Scientist: The target is serine O-acetyltransferase from Bacteroidales: MEELLSQLIVLMRRIVFPEYLGQDDRALDLMSVRSVLRKIAGDKIADAFMERIPYISRLLHTDVEAIADNDPAVTDRTEVVLCYPGIRVMLHYRTAHELLLLEVPVAPRLLTEMAHSATGIDIHPGAQIGEYFAIDHGTGVVIGATTVIGNHVMLYQGVTLGAKNIRYDHDGRPVDEPRHPILEDNVTVYANTTVLGRVVIGHDTVVGGNVWLTHSVPPRSRILQTRAIEQPLFADGAGI

The starting minibinder is: SIELAALEARLLSEADREYFRRQEDLMRRFAEAQAAGGEDSEEVQALEEAIQEEGSRHYRTRRQIWREVRALA

Predicted starting complex, target first:
Amino acid sequence: MEELLSQLIVLMRRIVFPEYLGQDDRALDLMSVRSVLRKIAGDKIADAFMERIPYISRLLHTDVEAIADNDPAVTDRTEVVLCYPGIRVMLHYRTAHELLLLEVPVAPRLLTEMAHSATGIDIHPGAQIGEYFAIDHGTGVVIGATTVIGNHVMLYQGVTLGAKNIRYDHDGRPVDEPRHPILEDNVTVYANTTVLGRVVIGHDTVVGGNVWLTHSVPPRSRILQTRAIEQPLFADGAGI
Amino acid sequence: SIELAALEARLLSEADREYFRRQEDLMRRFAEAQAAGGEDSEEVQALEEAIQEEGSRHYRTRRQIWREVRALA
């Protein structure tokens, strides 16, 4: 299965980004994607996925735009497509998410774990992510299975969108319920911040770096970590 | 098909508008309650629970729409 999924991602990348990677034979690449998907999940699912490719492509192009528009170091969008972990992970995620919606077993999670291994970015295929999504640097980002992310959201490295508490049923099994954050449109979360629980981060909010956030915040909030406490070493209570 | 994609988009758009309407009202009341009684008041905590539940309901609604549209294919 892993070899088939590696082929799928290579083909999808060429199909989605022909203007950046060069076009050899688009019709052959589309036929090859369908052939790979037929081996993974059969004819019906392969045909259904082929109908979604234009949508996947549109979303991935919005993600390239979001990264390019928010990074002053980007001089050529080709760099973003060729080199940026934030686009590599999103190619895997947006492909995996559509397969998950088609109820394909195993393959969606394997696709996102391949990207996790390559980029250090862990996005569960069950997450719902809108347009213009940007991850900058990305190492150590975790996005849980029931996370909801709106449009024009930006995350920095080391951000965790996780569950706070897991409920268990009468058999001692974890309940699969909404338990991860909701980030509304135009939210920015700076490096190494942890957001836990089914909290809602209201639109246009900025969450600073190294914040531990376990409650909802209203729109247009600015959440900052408090400064370190500094004390003189000597005499006036320095504690030597 | 093109027709199913258009149906999905319309249903998701309707669900999203209803969610934003309800959540905007809850968030406004949440901000007012914080200003009146502080961050730990009973009303603030009740509104927090309502905000979280509205988010969960919306997630379930979107997932159900995807399932129903796919079943028509």
């Amino acid at each position: 299965m892993e070899e088939l999924l590696s082929q799928l991602i290579v083909l999808m990348r060429r199909i989605v980004f022909p203007e950046y990677l060069g076009q050899d034979d688009r019709a052959l690449d589309l036929m090859s994607v369908r052939s790979v998907l037929r081996k993974i999940a059969g004819d019906k699912i392969a045909d259904a996925f082929m109908e979604r490719i234009p949508y996947i492509s549109r979303l991935l192009h919005t993600d390239v735009e979001a990264i390019a528009d928010n990074d002053p170091a980007v001089t050529d969008r080709t760099e973003v497509v060729l080199c940026y972990p934030g686009i590599r992970v999103m190619l895997h995620y947006r492909t995996a998410h559509e397969l998950l919606l088609l109820e394909v077993p195993v393959a969606p999670r394997l696709l996102t774990e391949m990207a996790h291994s390559a980029t250090g970015i862990d996005i569960h295929p069950g997450a719902q992510i809108g347009e213009y999504f940007a991850i900058d640097h990305g190492t150590g980002v975790v996005i849980g299975a029931t996370t909801v992310i709106g449009n024009h959201v930006m995350l920095y490295q080391g951000v965790t969108l996780g569950a706070k508490n897991i409920r268990y049923d009468h058999d001692g099994r974890p309940v699969d319920e909404p338990r991860h954050p909701i980030l509304e449109d135009n939210v920015t979360v700076y490096a190494n911040t942890t957001v836990l629980g089914r909290v809602v981060i209201g639109h246009d909010t900025v969450v600073g770096g190294n914040v531990w956030l376990t409650h909802s915040v209203p729109p247009r909030s600015r959440i900052l970590q408090t400064r370190a406490i500094e004390q003189p070493l000597f005499a006036d209570g320095a504690g030597i | 098909s093109i027709e199913l994609a258009a149906l999905e988009a319309r249903l998701l758009s309707e669900a999203d508008r209803e969610y934003f309407r309800r959540q905007e009202d809850l968030m406004r009341r949440f901000a007012e309650a914080q200003a009146a009684g502080g961050e730990d008041s009973e009303e603030v905590q009740a509104l927090e629970e309502a905000i979280q539940e509205e988010g969960s309901r919306h997630y379930r609604t979107r997932r159900q729409i995807w399932r129903e549209v796919r079943a028509l294919a």

Colleague: The structures and binding effects here all come from prediction, so they are presumably fair guesses, but none is a measurement.

Scientist: What does E48→R do to the binder?

Colleague: It is predicted to diminish binding sharply. E48 rests against target H215 and S216, hydrogen-bonding to both the backbone and side chain of S216. Arginine is longer and cannot accept those bonds, which may be why the mutant has no reliable placement.

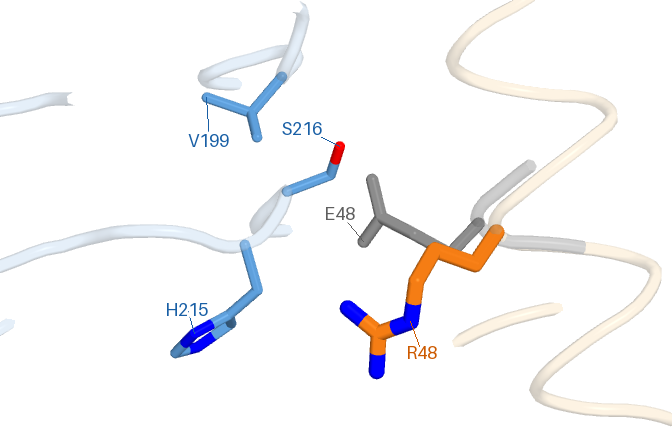
E48→R beside target V199, H215 and S216, with the old side chain gray, the new one orange and target residues blue. Only one of the repeated predictions is pictured each time, with dashes for its possible hydrogen bonds; the text follows the consensus of the predictions, so the two can differ.

Scientist: And E8→Y?

Colleague: That mutant is far inferior by the score. E8, on the first helix, forms a salt bridge with target R52. Tyrosine has no charge to offer in return, and the docking becomes uncertain.

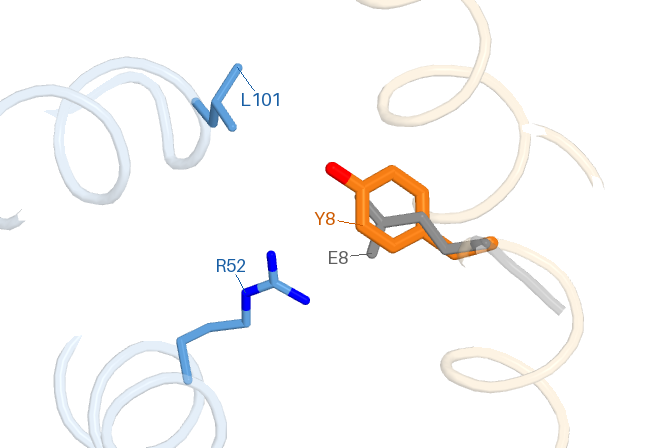
E8→Y with target R52 and L101.

Scientist: How about F20→Y?

Colleague: It is predicted to boost binding, and becomes the parent. F20 has no stable contact with the target. Tyrosine lies against target E184 and D185 and hydrogen-bonds to the backbone and side chain of D185. The added hydroxyl seems to give the ring a hold on this acidic loop.

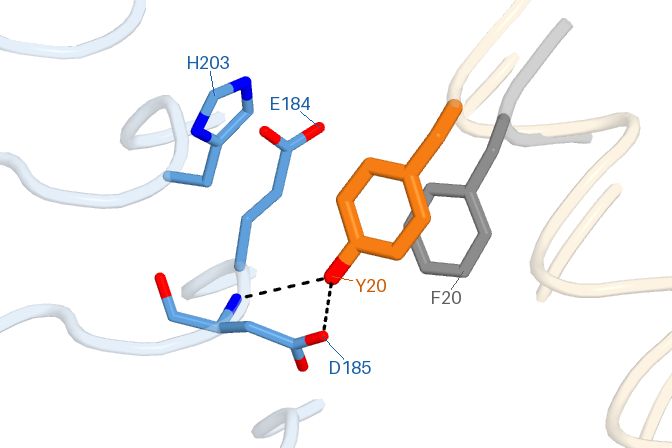
F20→Y with target E184, D185 and H203.

Scientist: What about E24→L + R63→H?

Colleague: By the score, the pair is much inferior, with no trustworthy binding mode. E24 hydrogen-bonds to target H203, which a leucine side chain cannot do, while R63 only grazes target H97, L101 and Q128. I suspect the lost bond, but the mutations aren't separated here.

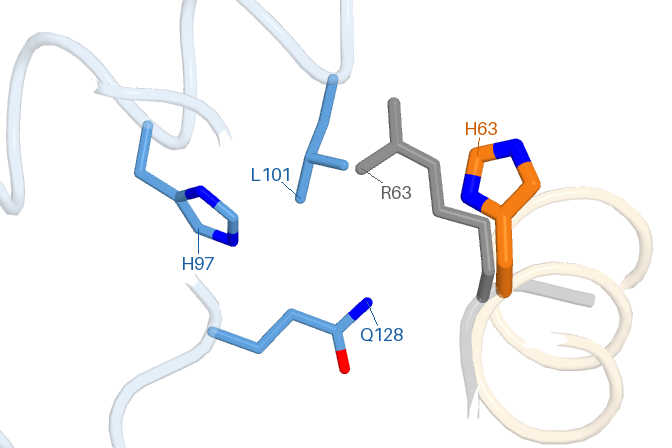
R63→H with target H97, L101 and Q128.

Scientist: What happens with Y59→N?

Colleague: Predicted binding falls steeply. Y59, on the second helix, presses against target Q128 and V148. The small, polar asparagine probably cannot cover that surface, and the binder no longer docks convincingly.

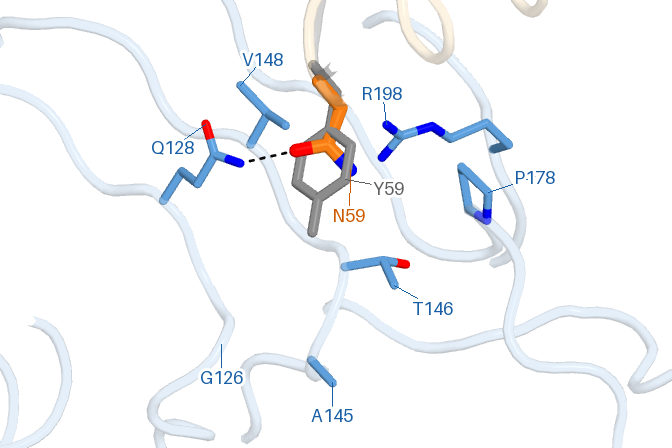
Y59→N among target Q128, T146, V148, P178 and R198.

Scientist: And Y19→R + M27→E + Y59→F?

Colleague: This mutant is far inferior by the score, and its placement is unclear. Y19 touches and hydrogen-bonds to target E184, while M27 nestles against target V200, V217 and P219. A charge on that nonpolar patch looks costly, but any of the mutations could contribute, including removal of the hydroxyl at 59.

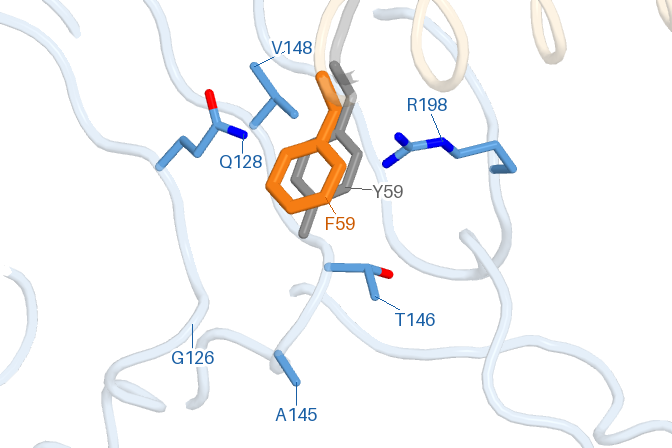
Y59→F among target Q128, T146, V148 and R198.

Scientist: What does E24→K do?

Colleague: It is predicted to diminish binding greatly. The hydrogen bond to target H203 disappears, and lysine finds no lasting partner. Binder Y20 also loses its bond to the backbone of target D185, though binder Y59 gains contact with target R198. The glutamate may help seat the neighboring turn of helix too.

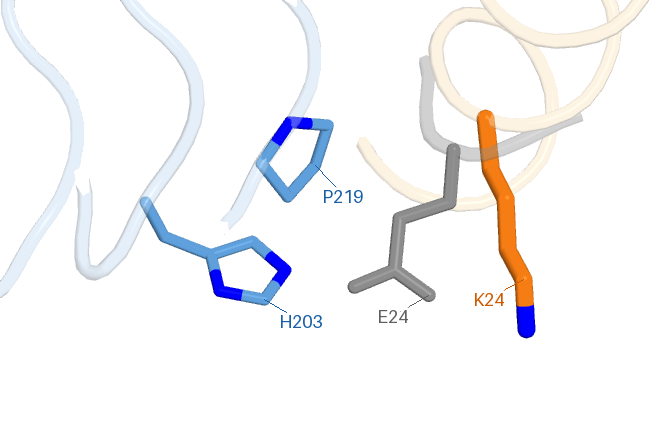
E24→K with target H203 and P219.

Scientist: How does Y19→R + R62→L fare?

Colleague: It is much inferior by the score, with no dependable docking. The mutations remove the tyrosine that bonds to target E184 and the arginine that bonds to target Q128. Arginine at 19 might seem a natural partner for E184, but it doesn't rescue this pair, and I can't apportion the loss.

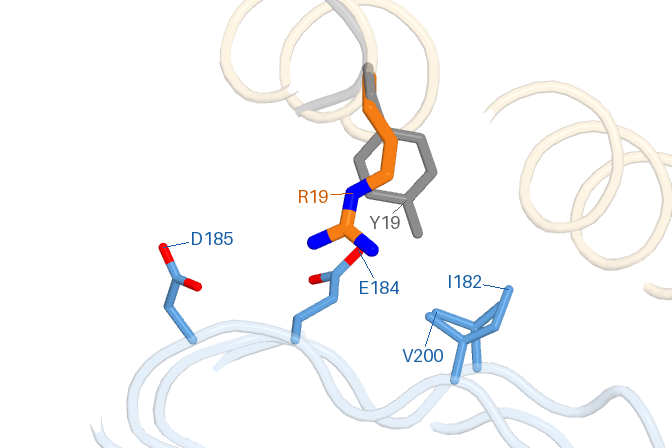
Y19→R with target I182, E184, D185 and V200.

Scientist: And S56→N?

Colleague: That is predicted to boost binding strongly, so it joins the parent. Like serine, asparagine touches target P178 and hydrogen-bonds to target R198. Elsewhere, binder F30 gains contact with target S216, and binder A31 with target P218. The longer side chain may let the helices settle better, though the unchanged local contacts don't explain so large a gain.

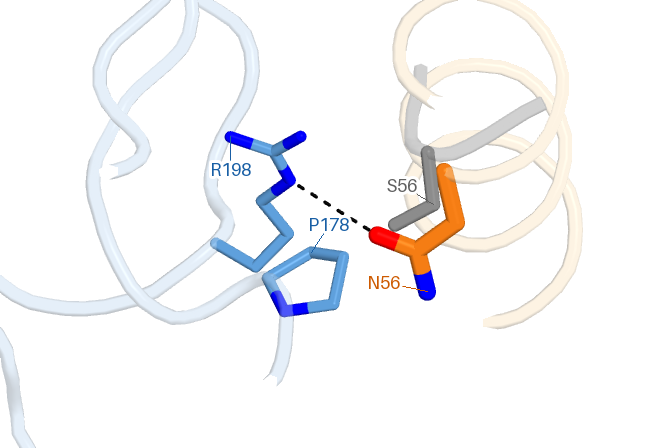
S56→N with target P178 and R198.

Scientist: What about A5→N + E8→D?

Colleague: The score makes it far inferior. A5 only brushes target R52, whereas N5 hydrogen-bonds to it, and D8 keeps the salt bridge to the same residue. Those contacts don't account for the drop. Both new residues favor helices less than the old ones, which might matter.

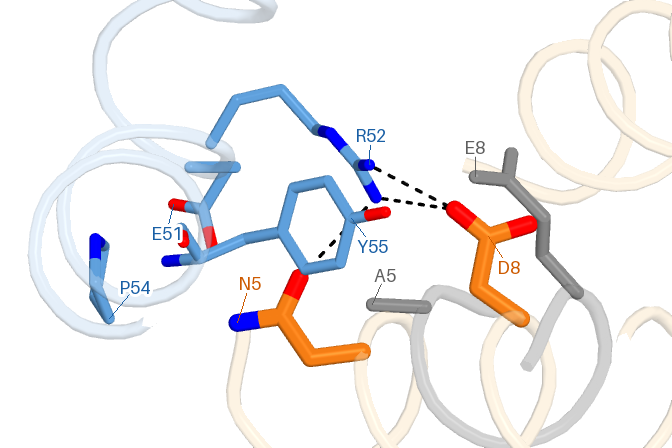
A5→N + E8→D with target E51, R52, P54 and Y55.

Scientist: And A9→E + E39→I?

Colleague: This mutant is superior by the score, and both mutations carry forward. Neither old residue has a consistent target contact. E9 lies against target Y55 and forms a salt bridge with target R58, despite the like charge of target E131 nearby. I39, in the binder's connecting loop, rests on target H215. The backbone of binder S1 also gains a hydrogen bond to target E51. Either mutation could be responsible.

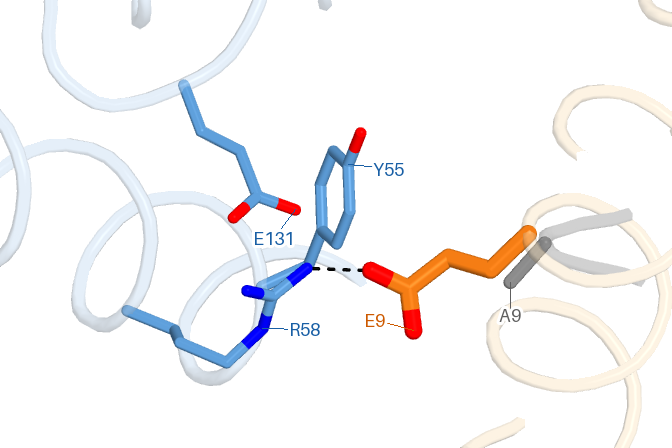
A9→E with target Y55, R58 and E131.

Scientist: What comes of E8→Q + E9→Y + Y59→H?

Colleague: Binding is predicted to diminish severely, and no clear arrangement emerges. The acids that pair with target R52 and R58 are both gone, and a smaller ring replaces the tyrosine spanning target Q128, T146, V148, P178 and R198. Each is a plausible cost.

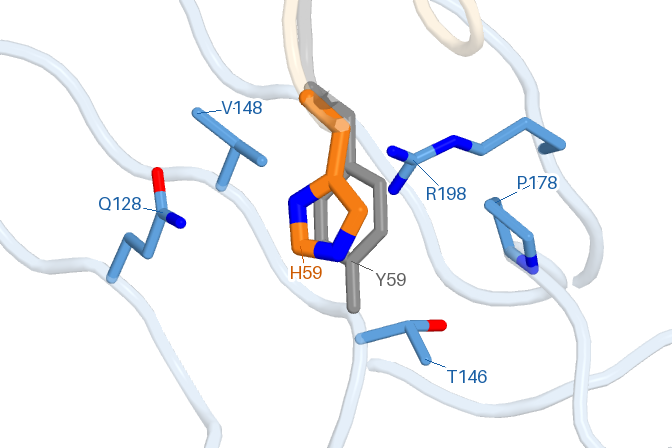
Y59→H among target Q128, T146, V148, P178 and R198.

Scientist: How about Y20→Q + N56→S?

Colleague: It is far inferior by the score. Glutamine keeps none of the tyrosine's contacts with target E184, D185 and H203, and binder Y19 stops packing against E184. Serine still reaches target P178 and R198, but it undoes an earlier large gain, so both mutations probably hurt.

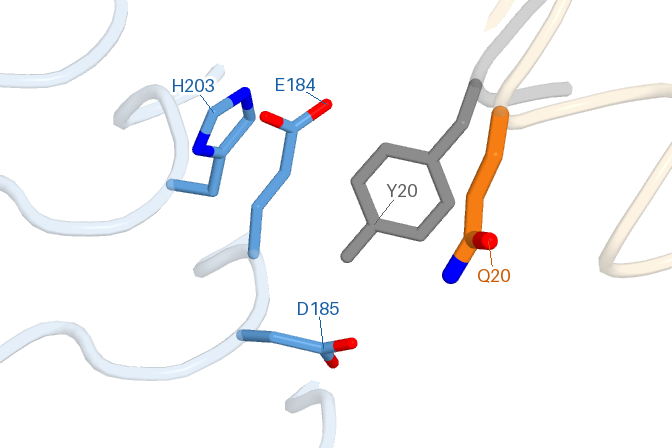
Y20→Q with target E184, D185 and H203.

Scientist: What does M27→F do?

Colleague: It is predicted to diminish binding. The ring keeps methionine's contacts with target V200, V217 and P219 and adds S216 and P218. However, binder F30 loses touch with target S216 and V217, and binder E9 loses its salt bridge to target R58. The rigid ring may nudge the first helix out of position.

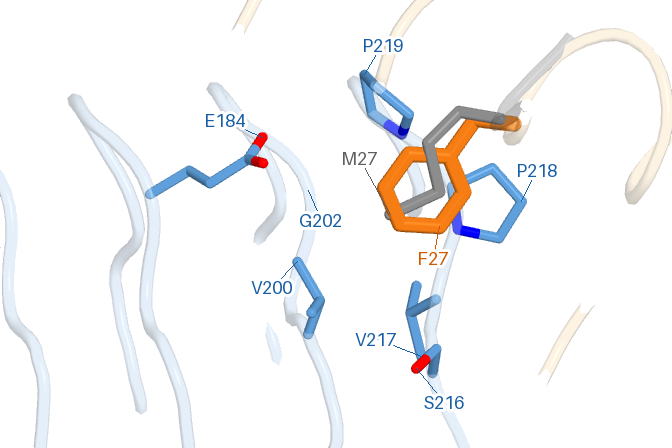
M27→F among target V200, S216, V217, P218 and P219.

Scientist: And M27→V + I39→L?

Colleague: By the score, that is much inferior. Valine touches target V217 and P218 but misses V200 and P219, and L39 fails to hold target H215. Binder Q23 and E24 pick up those two missed residues, yet binder Y19 lets go of target E184, and binder Y20 loses its bond to the backbone of target D185. The helix seems to shift, though either mutation could cause that.

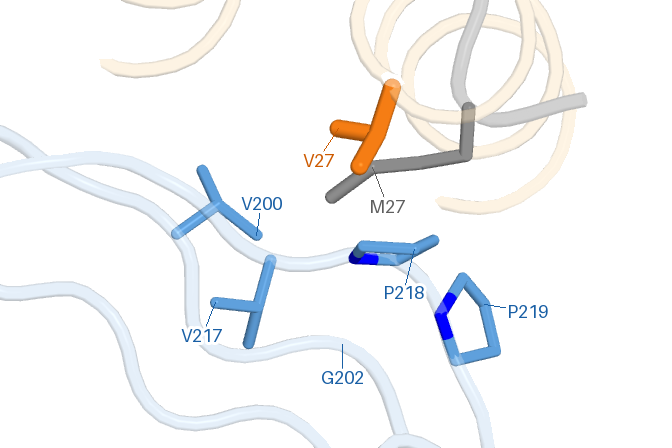
M27→V among target V200, V217, P218 and P219.

Scientist: What about A5→I + V44→A + Y59→W?

Colleague: Together they are predicted to boost binding, giving a new parent. I5 packs against target Y55, where alanine merely skimmed target R52. Position 44 has no regular target contact before or after. W59 covers target T146, V148, P178 and R198 as tyrosine did, and there is now a backbone hydrogen bond with target Q128. Larger nonpolar surfaces at 5 and 59 may help, but neither is isolated.

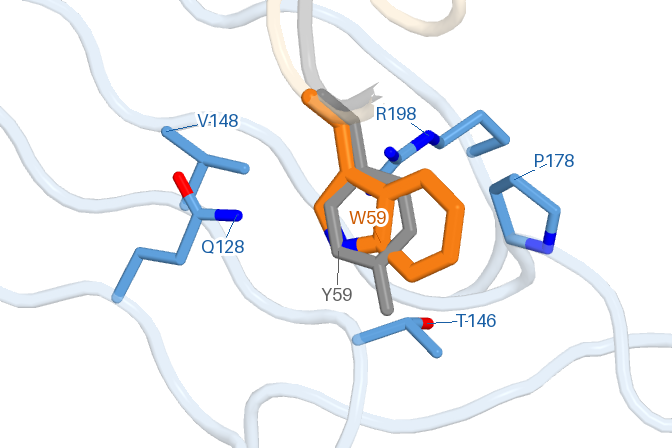
Y59→W among target Q128, T146, V148, P178 and R198.

Scientist: And S1→K?

Colleague: It is about level by the score, so the parent stays. The backbone hydrogen bond to target E51 gives way to simple packing, with no salt bridge, and binder R62 gains packing against target Q128. The changes may roughly cancel.

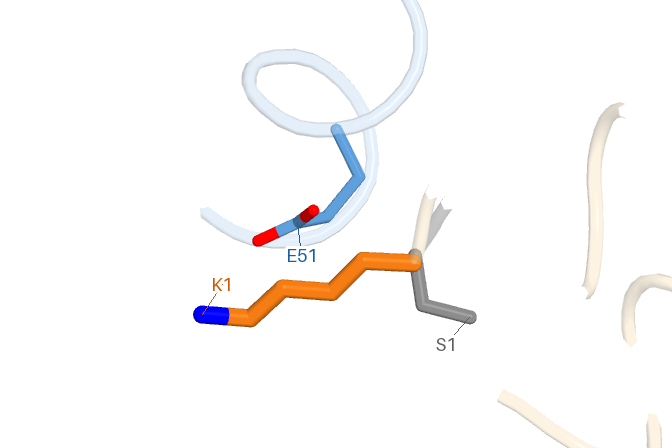
S1→K with target E51.

Scientist: Which design comes out best overall?

Colleague: The one carrying A5→I + A9→E + F20→Y + E39→I + V44→A + S56→N + Y59→W. It is far superior to the start by the score, and its interface is confidently predicted.

Its sequence is: SIELIALEERLLSEADREYYRRQEDLMRRFAEAQAAGGIDSEEAQALEEAIQEEGNRHWRTRRQIWREVRALA

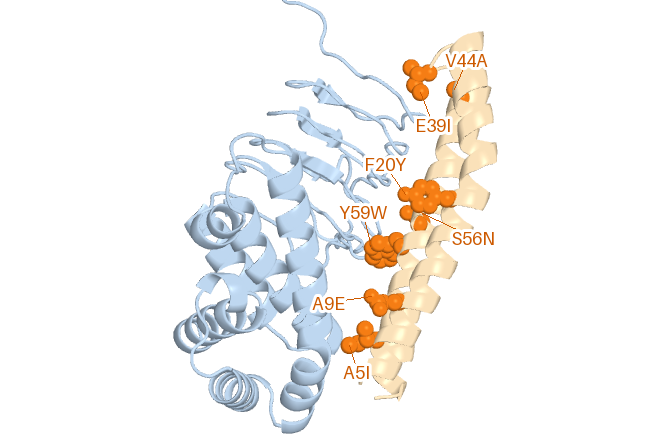
The final complex, with the target pale blue, the binder pale orange and side chains that differ from the start as orange spheres.

Scientist: So what does this target want from a binder?

Colleague: The predictions favor glutamates at binder positions 8, 24 and 48, facing target R52, H203 and S216. They favor tyrosine at 20 for target D185, asparagine at 56 for target R198, flexible methionine at 27 on the patch around target V200, and a large aromatic at 59 over target T146, V148 and P178.

With support only from combined mutations, they also favor binder I5 and E9 near target Y55 and R58, I39 against target H215, and keeping Y19 and R62 for target E184 and Q128.

They argue against reversing the charge at binder 24 or 48, replacing the acid at 8 with tyrosine, putting a small polar residue at 59, or crowding 27 with a ring. Extra contacts at one position are no guarantee of better predicted binding if others are lost along the helix.